A nanobody against a dienelactone hydrolase family protein

The surface this nanobody covered was a patch of two short helical stretches and their neighbouring loops, on a dienelactone hydrolase family protein from Actinomycetes. All the complexes of target and binder were computer models, so every binding outcome here is a prediction.

The target sequence, possibly a single domain of the protein: DCPAAVDGPVALVGYCMGAQLALYTAGTHPDRVAAVAGFHGARLATDLPDSPHLLADRITAEVYFGQAENDSAKELERLEKALSEAGVRHRCEVYPGTQHGYTQADTSAYDEEGDRRHRAAMLDLLSRTFRQQSR

The starting nanobody: QVQLQESGGGLVQPGGSLRLSCAASGTTLRLIQMGWYRQAPGKERELVASIYDDDDALYAESVEGRFTISRDNVKNTLYLQMNSLKPEDTAMYYCRDKRYGSWGQGTQVTVSS

Backbone model:
Amino acid sequence: DCPAAVDGPVALVGYCMGAQLALYTAGTHPDRVAAVAGFHGARLATDLPDSPHLLADRITAEVYFGQAENDSAKELERLEKALSEAGVRHRCEVYPGTQHGYTQADTSAYDEEGDRRHRAAMLDLLSRTFRQQSR
Amino acid sequence: QVQLQESGGGLVQPGGSLRLSCAASGTTLRLIQMGWYRQAPGKERELVASIYDDDDALYAESVEGRFTISRDNVKNTLYLQMNSLKPEDTAMYYCRDKRYGSWGQGTQVTVSS
Repeated sequence: DCPAAVDGPVALVGYCMGAQLALYTAGTHPDRVAAVAGFHGARLATDLPDSPHLLADRITAEVYFGQAENDSAKELERLEKALSEAGVRHRCEVYPGTQHGYTQADTSAYDEEGDRRHRAAMLDLLSRTFRQQSR
Repeated sequence: QVQLQESGGGLVQPGGSLRLSCAASGTTLRLIQMGWYRQAPGKERELVASIYDDDDALYAESVEGRFTISRDNVKNTLYLQMNSLKPEDTAMYYCRDKRYGSWGQGTQVTVSS
């Protein structure tokens, strides 16, 4: 046996393109990824064959997305449908009044309430994910 | 490689009950995220219920309150208790092991007077 390979489930947190990557990684490594939190994510559910929503039937992670109001609502609806049909535990929200990049304090996109909400959601997901595994 | 075998289907009258079983074999009996799906003739396969590694469950709206998913991790067996069955529940029912992507062969449930 290889104990190091067995005992290390991870959570992935991604922003913008990083959210796409986090979701994709959860689909390609379902035995390693326990949770995904994505924020103002891009290209989550495109028409391209490598779009991460197409991997929903492989995802065992719990998935959370906190999307900006100006992110694609159509892609979010497609992602949510794929996750629901695949039985993925998930919650996808649109943060009112925000725009893409709302977590980036040094930009004009920054939104203090959105930033606080995203941190709270991320910590809630991580707490639930790893509290059950701490035994 | 995981092998899944469903059983417990059959013909039942509206309002009746059935209990489906799905026995898993061919691999270790650890934390299996599993689900039940169904496919009626001419329709796409749809999720019926999922069970997660903490035994929390999710149900399709059409079956909530009538169906119960459960499992026995020692036996690596998944169950679906189906109560108050309706003709609309008629379908081939499949279990799935989401960790390895395996599907069972299916068991037919027919609800007809």

Residues are numbered sequentially along each chain, with no antibody numbering scheme. At the start, the binder's Q33, in CDR1, lay against target T60 and hydrogen-bonded to its backbone, while framework L47 touched target E85. In CDR2, Y52 rested on target G87 and R89 and bonded to the G87 backbone, and D54 formed a salt bridge with R89. In CDR3, R96 paired with target D57, and K98 reached the target backbone. This nanobody was our first working design.

1. K98Y, in CDR3, was predicted to diminish binding sharply. The lysine had lain along target D57 and hydrogen-bonded to the backbone of target I59 and A86, whereas the mutant could not be placed reliably. A slender, positively charged side chain can reach backbone carbonyls in a way that a stiff ring probably cannot.

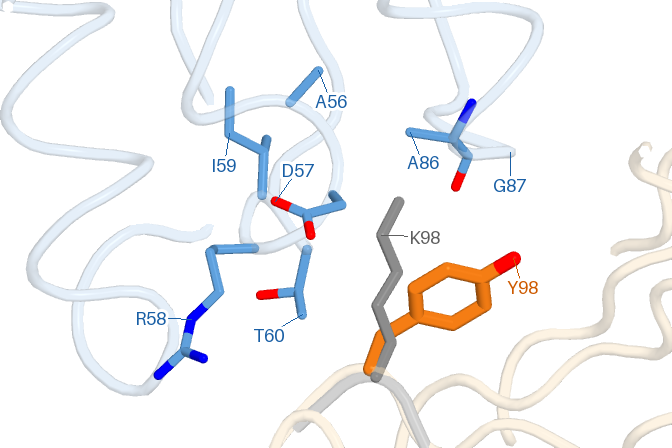
K98Y, laid onto the earlier design's pose near target D57, I59 and A86, with the old side chain gray, the new one orange and target residues blue. These views use one predicted model apiece and draw its polar contacts as dashes; the text counts only contacts that most of the models share.

2. The next mutant combined Q33R in CDR1 with D56V in CDR2, and predicted binding fell steeply. Binder Q33 had bonded to the backbone of target T60, while binder D56 had only grazed target R89. No dependable complex emerged, and this pair alone could not tell us which swap was responsible.

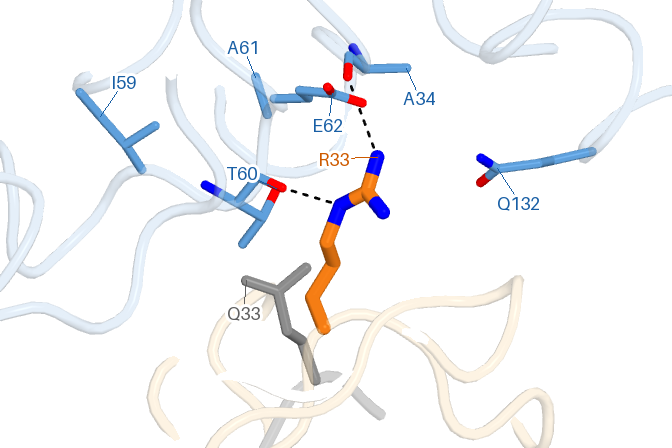
Q33R with target I59, T60, A61 and E62.

3. R99P, in CDR3, was predicted to boost binding. The arginine had hardly reached target T60, but proline nestled against target P30, R58 and T60. Binder K98 gained a hydrogen bond to the backbone of target A56 and binder Y100 met target P30, although binder R96 lost its bond to the target D57 backbone. A compact nonpolar residue plausibly suited this spot better than a positive charge near target R58. This became the working design.

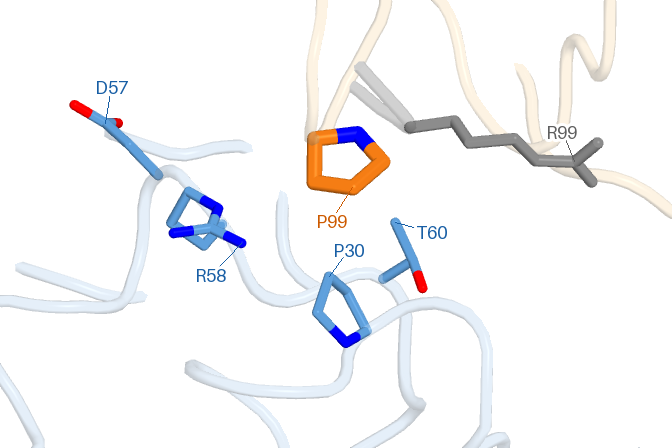
R99P with target P30, D57, R58 and T60.

4. Together, D54Y and P99Y were predicted to diminish binding. Binder position 54 traded its salt bridge with target R89 for contacts with target R131, Q132 and R135. The tyrosine at binder 99 merely brushed target D31, giving up the proline's contacts, and binder E44 came close to the like charge of target E85. The nanobody seemed to have shifted, and the new contacts apparently did not repay the losses.

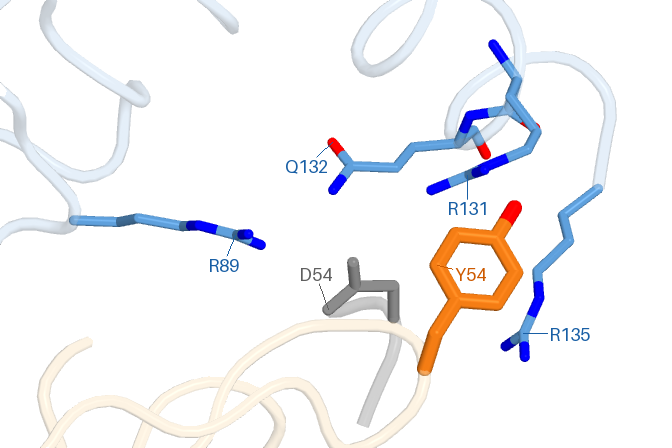
D54Y with target R89, R131, Q132 and R135.

5. Pairing Q33I with D54E was predicted to diminish binding greatly. Binder Q33 had rested on target T60 and binder D54 had paired with target R89, but the mutant found no convincing position. Isoleucine removes a polar amide, while glutamate keeps the charge and holds it farther out. Either could have spoiled the fit.

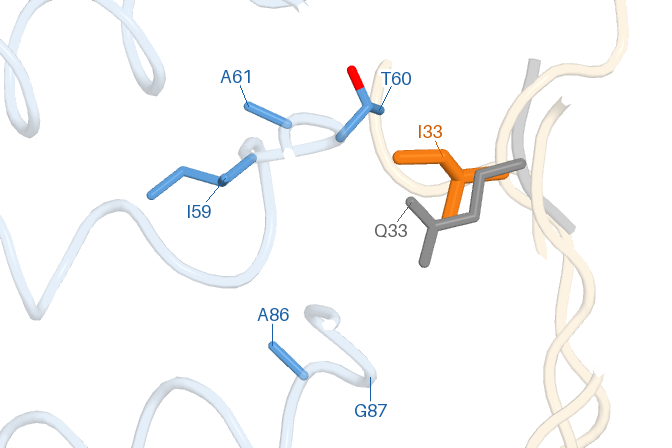
Q33I, laid onto the earlier design's pose, with target I59, T60, A61 and G87.

6. For S50G with Y52H, both in CDR2, the prediction was diminished binding. The serine's faint contact with target G87 disappeared. Histidine still leaned on target R89, but lacked the tyrosine's hydrogen bond to the G87 backbone. Binder L58 picked up G87, while binder K98 and Y100 lost their links to target A56 and P30. Glycine may have loosened CDR2, though its effect was not tested alone.

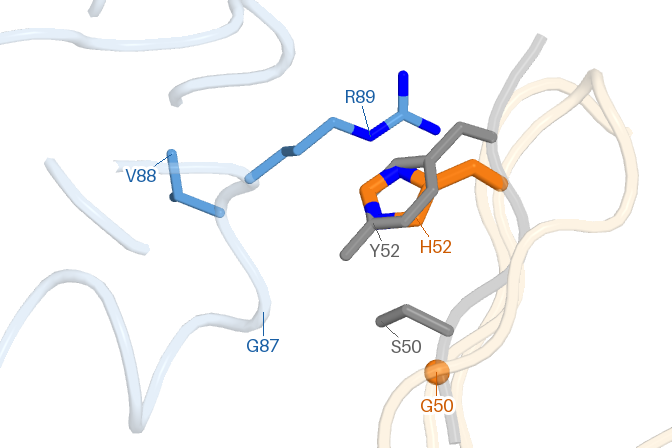
Y52H and S50G with target G87, V88 and R89.

7. Y52H returned, now with D56W, and predicted binding was essentially unchanged. This time histidine bonded to the target G87 backbone but lost the contact with target R89. At binder position 56, tryptophan lay against R89, replacing the salt bridge that aspartate made in the working design. Histidine could thus be tolerated, which cast some suspicion on S50G in the previous mutant, although tryptophan may have compensated here. Neither swap was kept.

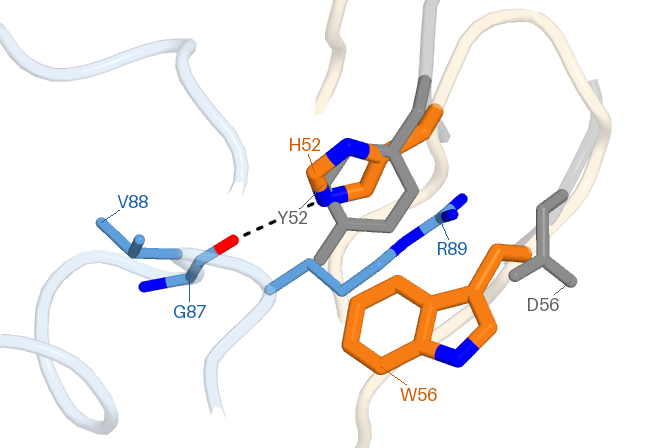
Y52H and D56W with target G87, V88 and R89.

8. Y100V, in CDR3, left predicted binding about where it was. Valine gave up the tyrosine's contact with target P30, and the backbone of binder P99 gained a hydrogen bond to target R58. The ring's contact therefore looked dispensable, but the working design kept its tyrosine.

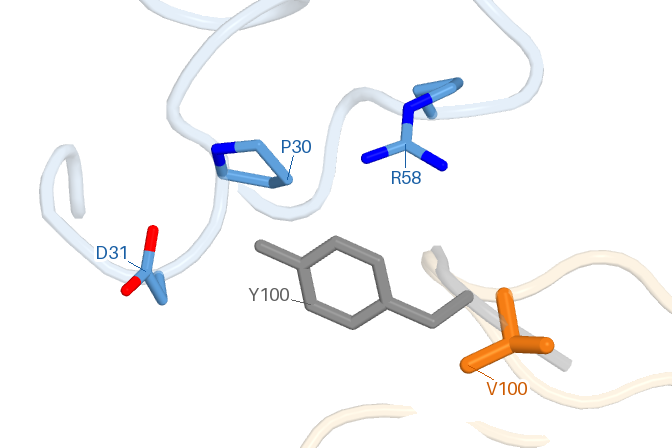
Y100V with target P30, D31 and R58.

9. D54A and P99N together were predicted to diminish binding severely. One swap removed an acid that had paired with target R89, and the other put a polar amide where proline had fitted against target P30, R58 and T60. Both parts of the interface may have suffered, but the modelled complex was too uncertain to show how.

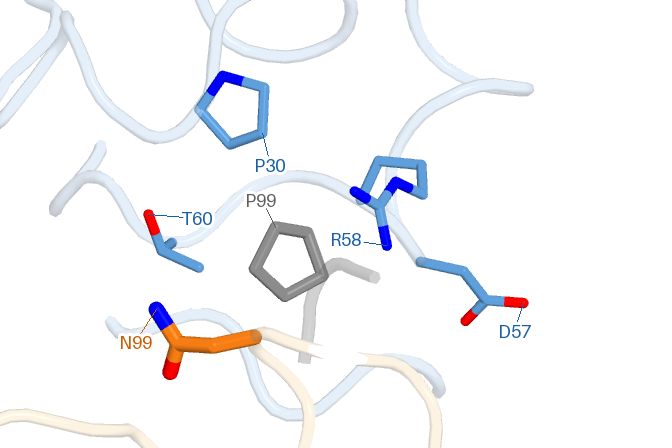
P99N with target P30, D57, R58 and T60.

10. On its own, Q33R was predicted to diminish binding drastically. Glutamine had sat against target T60, and with arginine the nanobody had no trustworthy placement. The longer, charged side chain was probably hard to accommodate so close to the target backbone. This swap could have sufficed to explain the second mutant, leaving D56V unjudged.

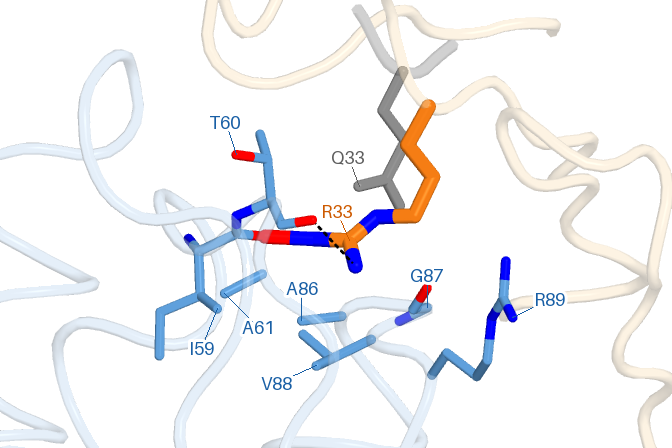
Q33R with target T60, A86, G87 and R89.

11. The combination of Y52F and P99L was predicted to boost binding. Phenylalanine kept the ring against target R89 while giving up the hydrogen bond to target G87. Leucine touched target P30 and D31, where proline had touched P30, R58 and T60. Binder L58 settled onto target G87 and R89, and binder R30 bonded to the target D31 backbone, while binder Y100 left P30. Better nonpolar packing was a plausible reason, though the credit could not be divided. Both swaps entered the working design.

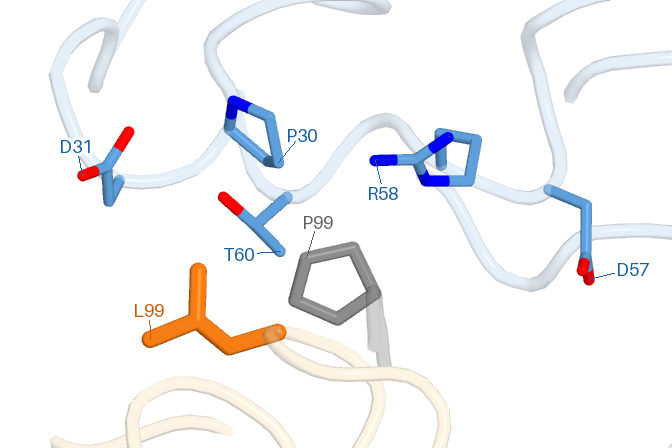
P99L with target P30, D31, D57, R58 and T60.

12. With G101N, in CDR3, predicted binding received a boost. Glycine had made no lasting contact, whereas asparagine lay against target R58. The backbone of binder K98 also bonded to R58, and binder R96 regained its bond to the target D57 backbone, although binder R30 let go of target D31. The added side chain may have both extended the interface and steadied the loop. We carried it forward.

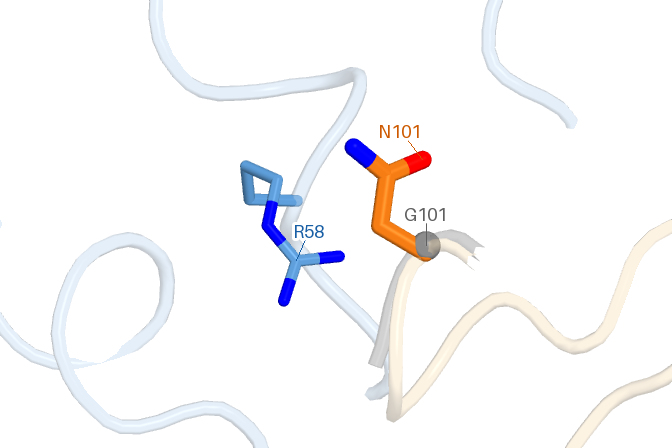
G101N with target R58.

13. L58V, in CDR2, made no appreciable difference to predicted binding. Leucine had spanned target G87 and R89, and the shorter valine reached only G87, while binder I32 came to rest on target T60. A smaller aliphatic residue seemed acceptable here, but leucine stayed.

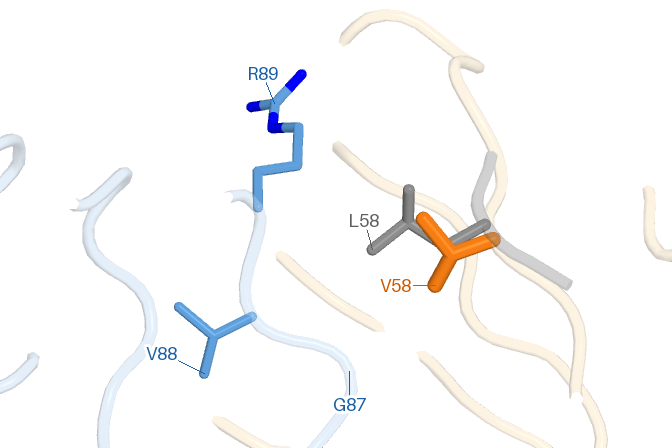
L58V with target G87, V88 and R89.

14. F52D was predicted to diminish binding dramatically. The ring had lain against target R89, and the aspartate mutant gave no credible complex. An acid near an arginine might sound attractive, but binder D54 and D56 already supplied that charge. This position more likely needed a broad surface for the arginine to rest on.

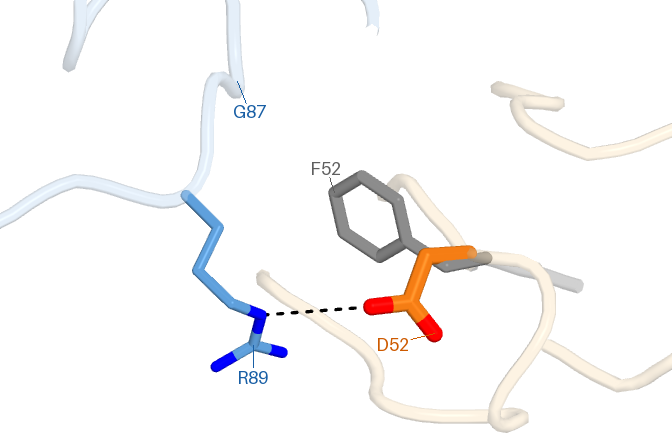
F52D with target G87 and R89.

15. The prediction for L58W was diminished binding. Tryptophan kept the contact with target G87 but not target R89. Binder L47 newly touched target A86, and binder Q33 lost the hydrogen bond it had been making to the G87 backbone. Since valine had also left R89 without penalty, the likelier trouble was the large ring disturbing its neighbours.

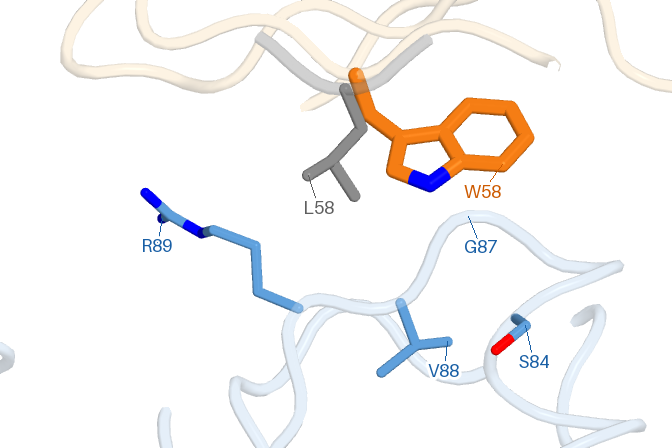
L58W with target S84, G87, V88 and R89.

16. F52L was predicted to diminish binding by a wide margin. Leucine still touched target R89, but binder L58 no longer did, and binder Q33 moved its hydrogen bond from target G87 to target T60. These changes alone hardly explained so large a drop. Taken with the tyrosine, histidine and aspartate results, it suggested that a flat ring mattered more than hydrophobicity.

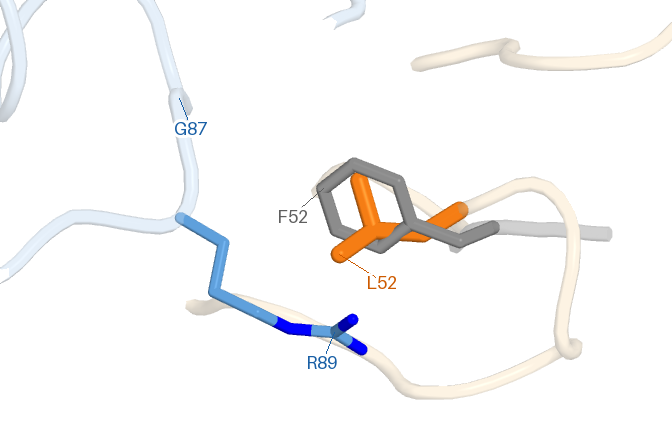
F52L with target G87 and R89.

17. T28I and I32V, both in CDR1, were jointly predicted to diminish binding. Binder position 28 stayed clear of the target before and after, and valine lost the isoleucine's light touch on target T60. Binder Q33 again switched from target G87 to T60, and binder K98 lost its contact with target D57. The effect may have been indirect, through the shape of the loop.

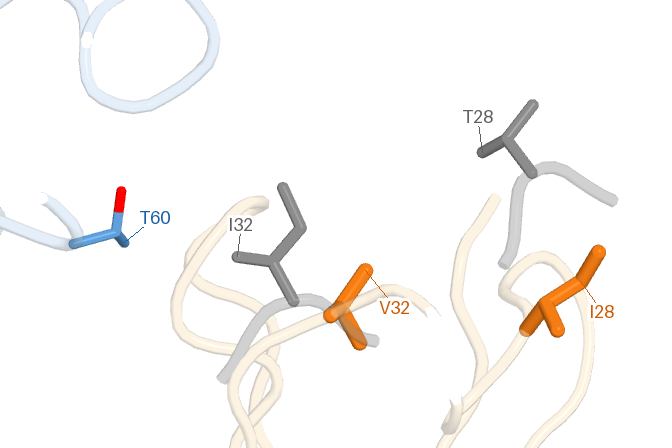
I32V and T28I with target T60.

The best design overall was the twelfth mutant, which carried Y52F, R99L and G101N and was predicted to bind far better than the starting nanobody, with a confidently modelled interface.

Its sequence: QVQLQESGGGLVQPGGSLRLSCAASGTTLRLIQMGWYRQAPGKERELVASIFDDDDALYAESVEGRFTISRDNVKNTLYLQMNSLKPEDTAMYYCRDKLYNSWGQGTQVTVSS

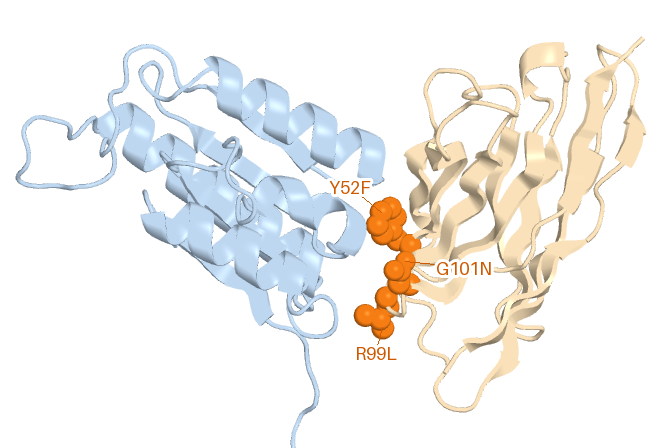
The whole final complex, with the target pale blue, the binder pale orange and the side chains that differ from the start as orange spheres.

So what did this target want? Around target R89, the predictions favored an aromatic ring at binder 52, a modest aliphatic residue at binder 58, and the salt bridges from binder D54 and D56. The case for those acids was less firm: every mutant that changed D54 fared worse but carried a second swap, and D56 was replaceable in one pairing.

Across target D57 to T60, the predictions favored lysine at binder 98, reaching the backbone of target I59 and A86, and glutamine at binder 33, bonded to the nearby target G87 backbone. Binder R96 paired with target D57 but was never varied. A nonpolar proline or leucine at binder 99 suited the surface by target P30, and asparagine at binder 101 did better than glycine beside target R58. The binder swaps to avoid, according to the predictions, were tyrosine at 98, arginine at 33, aspartate or leucine at 52, and tryptophan at 58.